Interviewer: Which surface of the target does this 92-residue minibinder cover? The target is a DUF559 domain-containing protein from an unclassified Asticcacaulis.

Target sequence: MSLPERLLWARLKHRDKGLPVFKRQYPFAPYVFDFYCAKLKLIIEIDGWSHNVGDQPEKDEFRDAFLLERGFEIMRISAQDILSDPDDIADGIYRYTAERVRQRH

Starting binder: MDEERRKKRERALLLFAAAMAELLKDKKNREEAFKEFISHFQKKGPSESLYKKFKKLGYTKVEIYALASELKKEVRKNGSFEEFFEKYKKAQ

Predicted complex (target, then binder):
């Protein structure tokens, strides 16, 4: 796991049972999601670490459309923001997911 | 409570879209510029000015990322940013 992934995972894995559970490196062939919350079908991807050299927006667009059609939500978060303040990002994720859980009934 | 949260989310999406419209107003190819902005936003995060604007309104950085994801989805549904933005403004 990359450094941004390790920093975020350290915070996501230690949340109370009342909050949504995340899995790391979740397989969904042909893809592997950095983090996945099954309760919300929420994919969290860290961007801007291993992909700074290449930009492939058309492939991301096709992948995103495929996943959206299947009910997934995709959130891409900058590796730079995670490295700068991983606590802020983790707390924001839990605040966002708590709100999403309330919206689902 | 659900209605209040929905209205707040809709207002936030409109504010984000309006900020986007301002950034794109002088671009020759607005569709390409929109795609480039979203790609850059997802790789680098919000600009300092955009972050300060939404932080002042009480949004976390992750909630701003969520707004960007929602905007991309809505624009895809409507075919273009301009079609989405006009439709959304009329619904206000």
């Amino acid at each position: 796991m990359s450094l941004p992934e390790r920093l975020l995972w350290a915070r996501l894995k230690h949340r109370d049972k009342g909050l949504p559970v995340f899995k790391r490196q979740y397989p969904f062939a042909p893809y592997v999601f950095d983090f996945y919350c099954a309760k919300l079908k929420l994919i969290i991807e860290i961007d801007g670490w291993s992909h700074n050299v290449g930009d492939q927006p058309e492939k991301d667009e096709f992948r995103d459309a495929f996943l959206l059609e299947r009910g997934f939500e995709i959130m891409r978060i900058s590796a730079q923001d995670i490295l700068s303040d991983p606590d802020d990002i983790a707390d924001g994720i839990y605040r966002y997911t708590a709100e999403r859980v309330r919206q689902r009934h | 409570m659900d209605e209040e949260r929905r209205k707040k989310r809709e207002r936030a999406l409109l504010l984000f879209a309006a900020a986007m419209a301002e950034l794109l107003k002088d671009k020759k190819n607005r569709e390409e510029a929109f795609k480039e902005f979203i790609s850059h936003f997802q790789k680098k995060g919000p600009s300092e000015s955009l972050y300060k604007k939404f932080k002042k309104l009480g949004y976390t950085k992750v909630e701003i990322y969520a707004l960007a994801s929602e905007l991309k989805k809505e624009v895809r549904k409507n075919g273009s940013f301009e079609e989405f933005f006009e439709k959304y403004k009329k619904a206000q």

Designer: It covers a strand running from target Ile74 to Ser78 and the helices nearby, a mix of hydrophobic and charged side chains, mostly with its own fourth helix. Every structure and binding change here is a computational prediction, not an observation.

Interviewer: The first trial makes two swaps in the binder, Lys44→Asp and Tyr65→Gln. Lys44 grazes the target, while Tyr65 lies against target Met75, Arg76, Ile77 and Asp81, hydrogen bonding to Asp81 and the Ser78 backbone. How does the variant rank against the start?

Designer: Far below it in predicted binding. No reliable pose emerges, so the new contacts are unknown. Losing the tyrosine is a plausible cause, but the two swaps can't be separated.

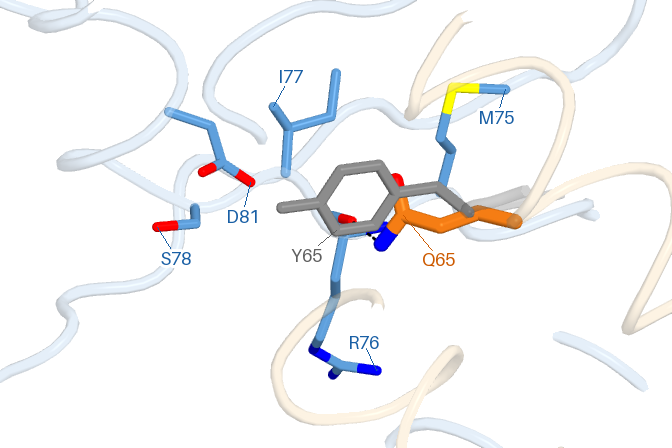
Binder Tyr65→Gln, with the old side chain gray, the new one orange, and target Met75, Arg76, Ile77, Ser78 and Asp81 blue. The close-ups each come from a single predicted structure, whose polar contacts are dashed; the text follows the consensus of the predictions, so the two can differ.

Interviewer: Is Tyr65→Ile with Arg76→Leu worth synthesizing for tighter binding? That replaces the same tyrosine, plus the binder's own Arg76, which rests on target Ala65.

Designer: No, it's predicted to bind worse. Ile65 only brushes target Arg76, Leu76 finds no lasting partner, and the binder shifts, losing hydrogen bonds to target Ile74 and Ser78. The ring may help seat the binder, though neither swap is isolated.

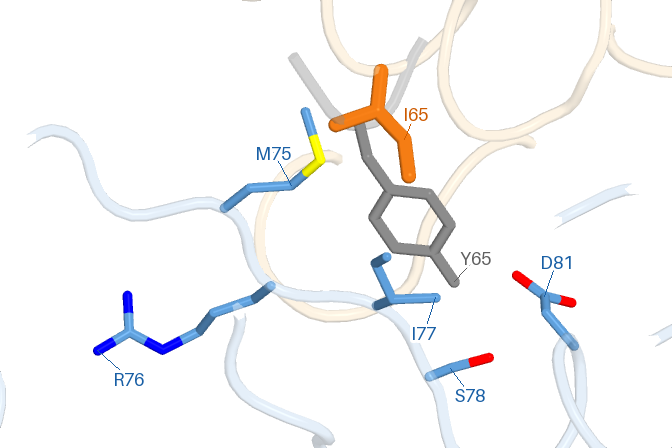
Binder Tyr65→Ile beside target Met75, Arg76, Ile77, Ser78 and Asp81.

Interviewer: Binder Glu63 forms a salt bridge with target Arg95. Could Glu63→Asp weaken the interaction?

Designer: Unlikely; it's predicted to strengthen it, and this becomes the running best. The shorter Asp63 gives up the bridge and just grazes target Tyr96, while binder Gly58 and Thr60 lose contact with Arg95. These contacts don't explain the gain.

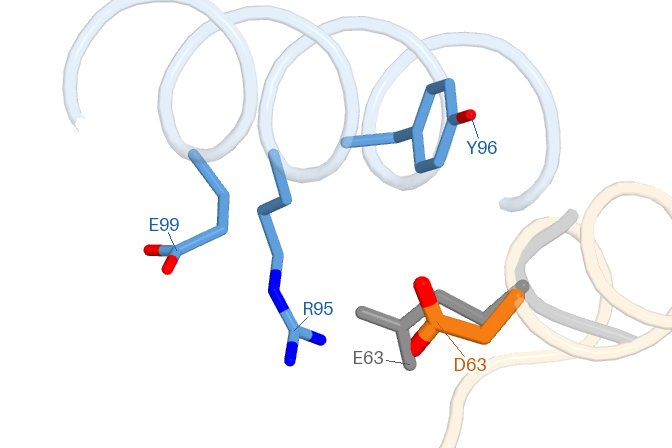
Binder Glu63→Asp with target Arg95, Tyr96 and Glu99.

Interviewer: Where does Gln42→Asn with Ala91→Ser rank? Binder Gln42 leans on target Arg76, and Ala91 has no regular contact.

Designer: Above the running best in the predictions, so both carry forward. Asn42 touches target Asp47 and Arg76, and its backbone hydrogen bonds to that of target Ser78. Ser91 stays out of contact. A shorter side chain may let the backbones approach, but neither swap alone can take the credit.

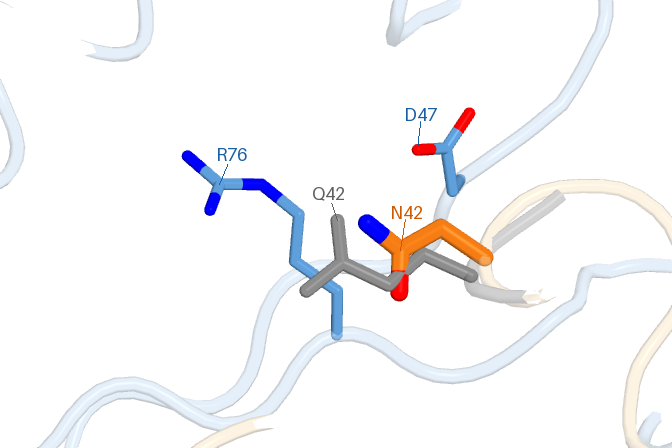
Binder Gln42→Asn with target Asp47 and Arg76.

Interviewer: Binder Gly45 sits in a loop, skimming target Ser78 and Asp81. Is Gly45→His worth making?

Designer: No, its computed binding is far worse. His45 makes no stable contact, and binder Asn42 and Lys43 lose their backbone hydrogen bonds to target Ser78. Glycine's small size or flexibility probably lets this segment fit.

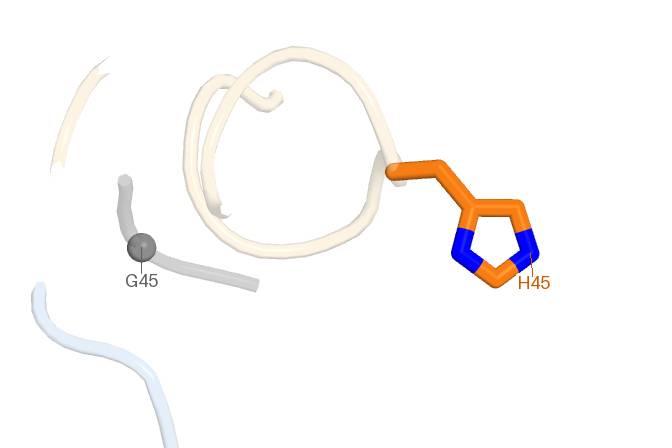
Binder Gly45→His, with the old binder laid onto the new pose and no target residue near enough to draw.

Interviewer: Could Arg76→Phe, at the binder position resting on target Ala65, weaken binding?

Designer: Unlikely; it's expected to stay similar, and the swap isn't kept. The ring reaches target Ala65, Leu68 and Glu69, and binder Lys35 meets target Glu61, but the extra contact brings no evident benefit.

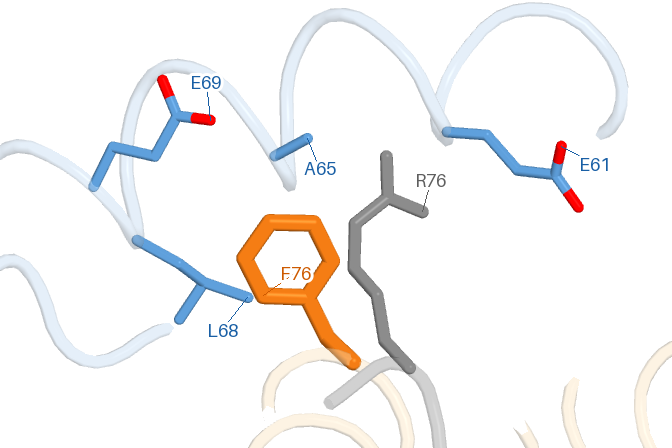
Binder Arg76→Phe with target Glu61, Ala65, Leu68 and Glu69.

Interviewer: Binder Lys43 now touches target Gly54 and makes a backbone hydrogen bond to Ser78. How does Lys43→Glu rank?

Designer: Level with the running best, as modelled, so lysine stays. Glu43 lies against target Gly48 and keeps the hydrogen bond. A backbone bond needs no particular side-chain charge, which may be why the reversal is tolerated.

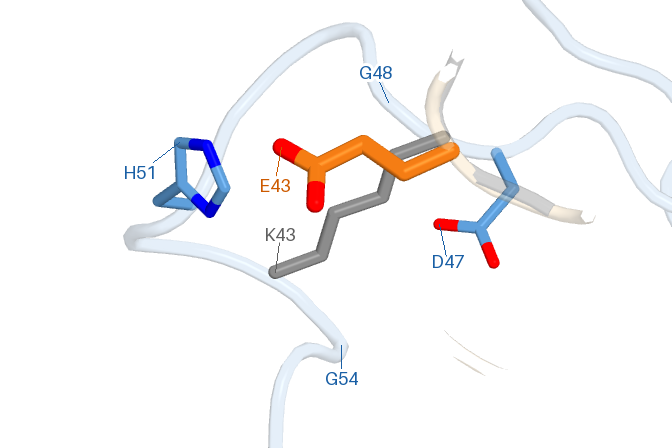
Binder Lys43→Glu with target Asp47, Gly48, His51 and Gly54.

Interviewer: In the binder's first helix, Arg9 hydrogen bonds to target Gln103. Does Arg9→Trp merit synthesis?

Designer: Likely yes: it's predicted to bind more tightly and becomes the running best. Trp9 settles against target Tyr96, and binder Lys43 gains a salt bridge to target Asp55. Covering the tyrosine with a broad aromatic ring may be worth more than the old polar contact.

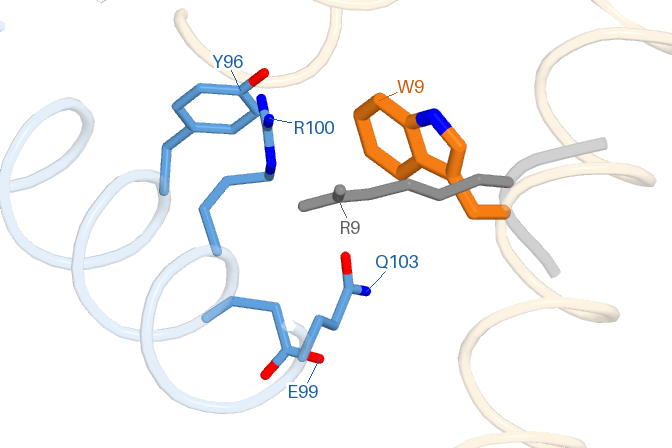
Binder Arg9→Trp with target Tyr96, Glu99, Arg100 and Gln103.

Interviewer: Binder Lys44 only brushes target Ser78 and Gln80. Might Lys44→Asn loosen the complex?

Designer: Unlikely; predicted binding is about the same, and lysine remains. Asn44 touches the same pair just as lightly, suggesting that neither side chain contributes much.

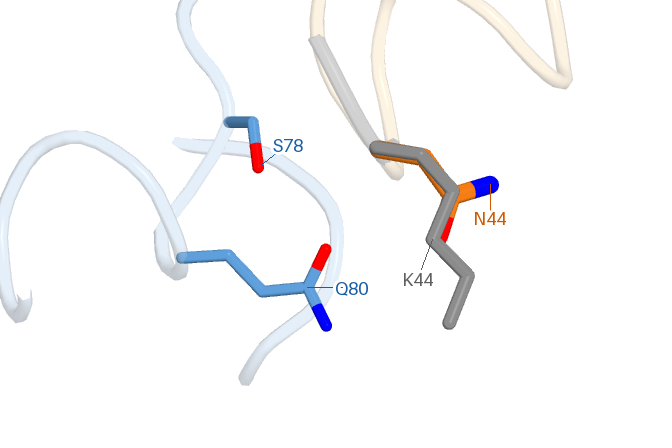
Binder Lys44→Asn with target Ser78 and Gln80.

Interviewer: How does Asp2→Ser with Thr60→Asp compare? Binder Asp2 grazes target Gln103, and Thr60, in a loop, is back against target Arg95.

Designer: The pair is predicted to be level with the running best, and neither is kept. Ser2 has no consistent partner, while Asp60 forms a salt bridge with Arg95. That bridge may only repay the cost of taking water from the charges, or the swaps may offset each other.

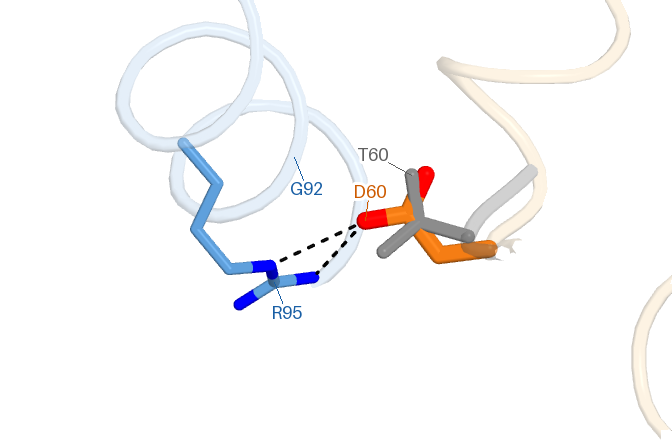
Binder Thr60→Asp with target Gly92 and Arg95.

Interviewer: Binder Arg76 now has a salt bridge to target Glu61 as well as touching Ala65. Is Arg76→Phe worth making in this background?

Designer: Probably not; computed binding looks unchanged, so arginine stays. Phe76 again covers target Ala65, Leu68 and Glu69, perhaps an even trade of charge pairing for packing.

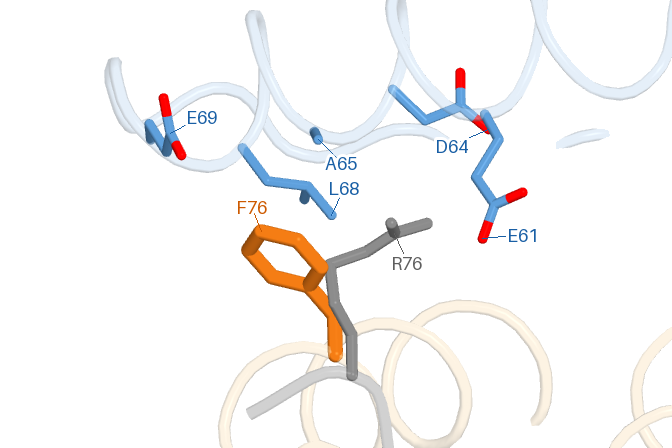
Binder Arg76→Phe with target Glu61, Asp64, Ala65, Leu68 and Glu69.

Interviewer: Binder Tyr65 spans target Met75 through Ser78 and Asp81, with its hydrogen bonds intact. Could Tyr65→Thr alone weaken the interaction?

Designer: Yes, the prediction is weaker binding. Thr65 reaches only target Met75, and binder Asn42 and Lys43 lose their backbone bonds to Ser78, although binder Arg76 picks up target Leu68. Threonine seems too short to replace the ring and its distant hydroxyl, which may also steady the neighboring contacts.

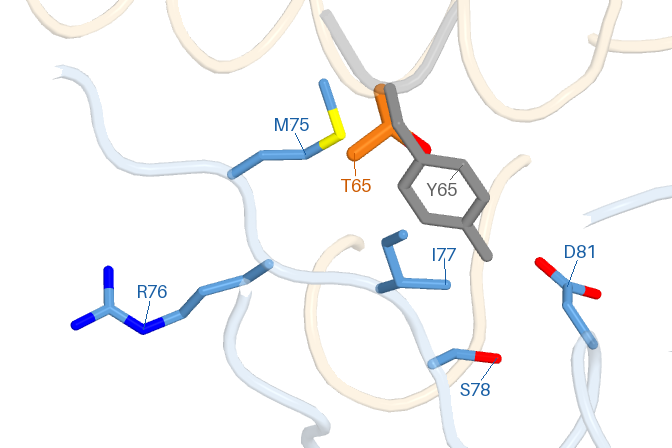
Binder Tyr65→Thr with target Met75, Arg76, Ile77, Ser78 and Asp81.

Interviewer: Binder Lys72 pairs with target Asp64 but sits near the positive target Arg76. Where does Lys72→Arg rank?

Designer: Level in predicted binding, leaving the running best as it is. Arg72 keeps both the salt bridge and the like-charged neighbor, so the balance presumably changes little.

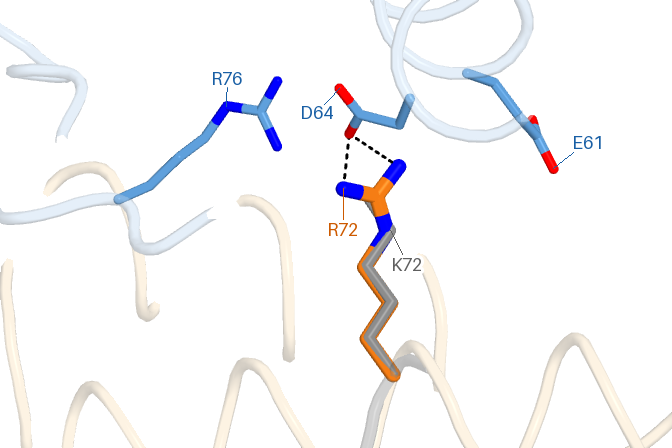
Binder Lys72→Arg with target Glu61, Asp64 and Arg76.

Interviewer: Ala66, in the binder's fourth helix, sits against target Tyr96. Would Ala66→Lys be worth synthesizing?

Designer: No, it's expected to bind far worse. Lys66 still touches Tyr96 and adds a salt bridge to target Glu73. But binder Trp9 leaves Tyr96, binder Tyr65 leaves target Met75, and binder Asn42 loses its backbone bond to Ser78. The long side chain probably crowds a space suited to alanine.

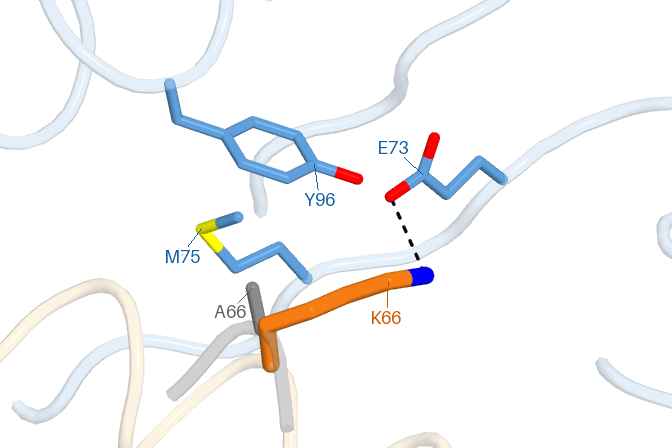
Binder Ala66→Lys with target Glu73, Met75 and Tyr96.

Interviewer: Binder Lys61 lies against target Asp81 and forms a salt bridge with it. Could Lys61→Pro cost affinity?

Designer: Yes, the predicted loss is large. Pro61 merely skims target Asp88 and Ile89. The missing bridge is a likely cause, though proline's rigid ring might also alter this end of the fourth helix.

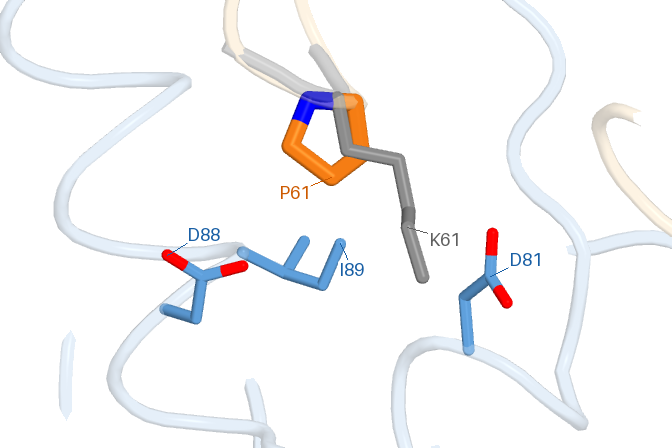
Binder Lys61→Pro with target Asp81, Asp88 and Ile89.

Interviewer: How do Thr60→Asp and Arg76→Phe rank together? The binder's threonine touches target Arg95, and its arginine meets target Glu61 and Ala65.

Designer: Level with the running best by prediction, so neither is adopted. Asp60 pairs with Arg95, Phe76 covers target Ala65 and Leu68, and binder Lys35 takes over the bridge to Glu61. This looks like an exchange of comparable contacts.

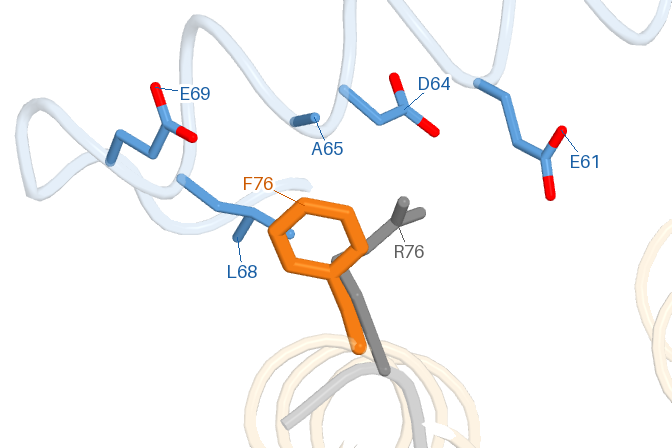
Binder Arg76→Phe, from the paired swap, with target Glu61, Asp64, Ala65, Leu68 and Glu69.

Interviewer: Which design is best overall?

Designer: The one carrying Glu63→Asp, Gln42→Asn, Ala91→Ser and Arg9→Trp. Its predicted binding is far better than the start's, and its interface is modelled with confidence.

Final binder: MDEERRKKWERALLLFAAAMAELLKDKKNREEAFKEFISHFNKKGPSESLYKKFKKLGYTKVDIYALASELKKEVRKNGSFEEFFEKYKKSQ

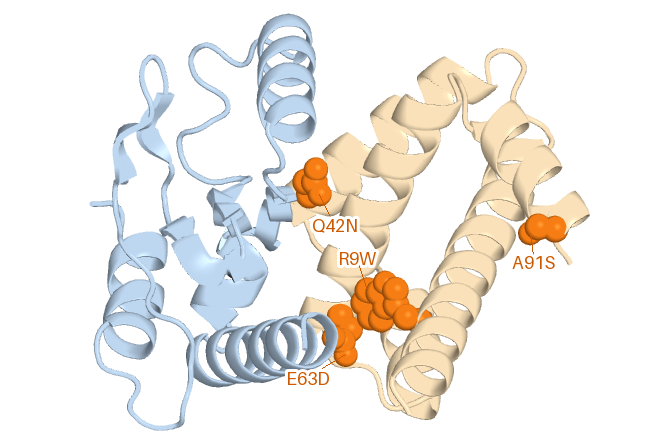
The whole final complex, with the target pale blue, the binder pale orange, and side chains that differ from the start as orange spheres.

Interviewer: What does this target want from a binder?

Designer: The predictions favor tyrosine at binder position 65, lying across the target strand, with Lys61 beside it to pair with target Asp81. At target Tyr96, they favor a small residue at binder 66 and a large aromatic at 9. They also favor aspartate over glutamate at 63, for unclear reasons, and backbone hydrogen bonds from binder 42 and 43 to target Ser78, with glycine at 45 apparently allowing that fit. Binder Val62 sits among target Met75, Ile89, Gly92 and Ile93, which suggests a hydrophobic need, though no swap tests it.

Binder positions 43, 72 and 76 tolerate the swaps tried, as do 44 with asparagine and 60 with aspartate, but without predicted gain. The predictions argue against shrinking Tyr65, enlarging Gly45 or Ala66, putting proline at 61, or gaining a salt bridge at the expense of the central packing and backbone bonds.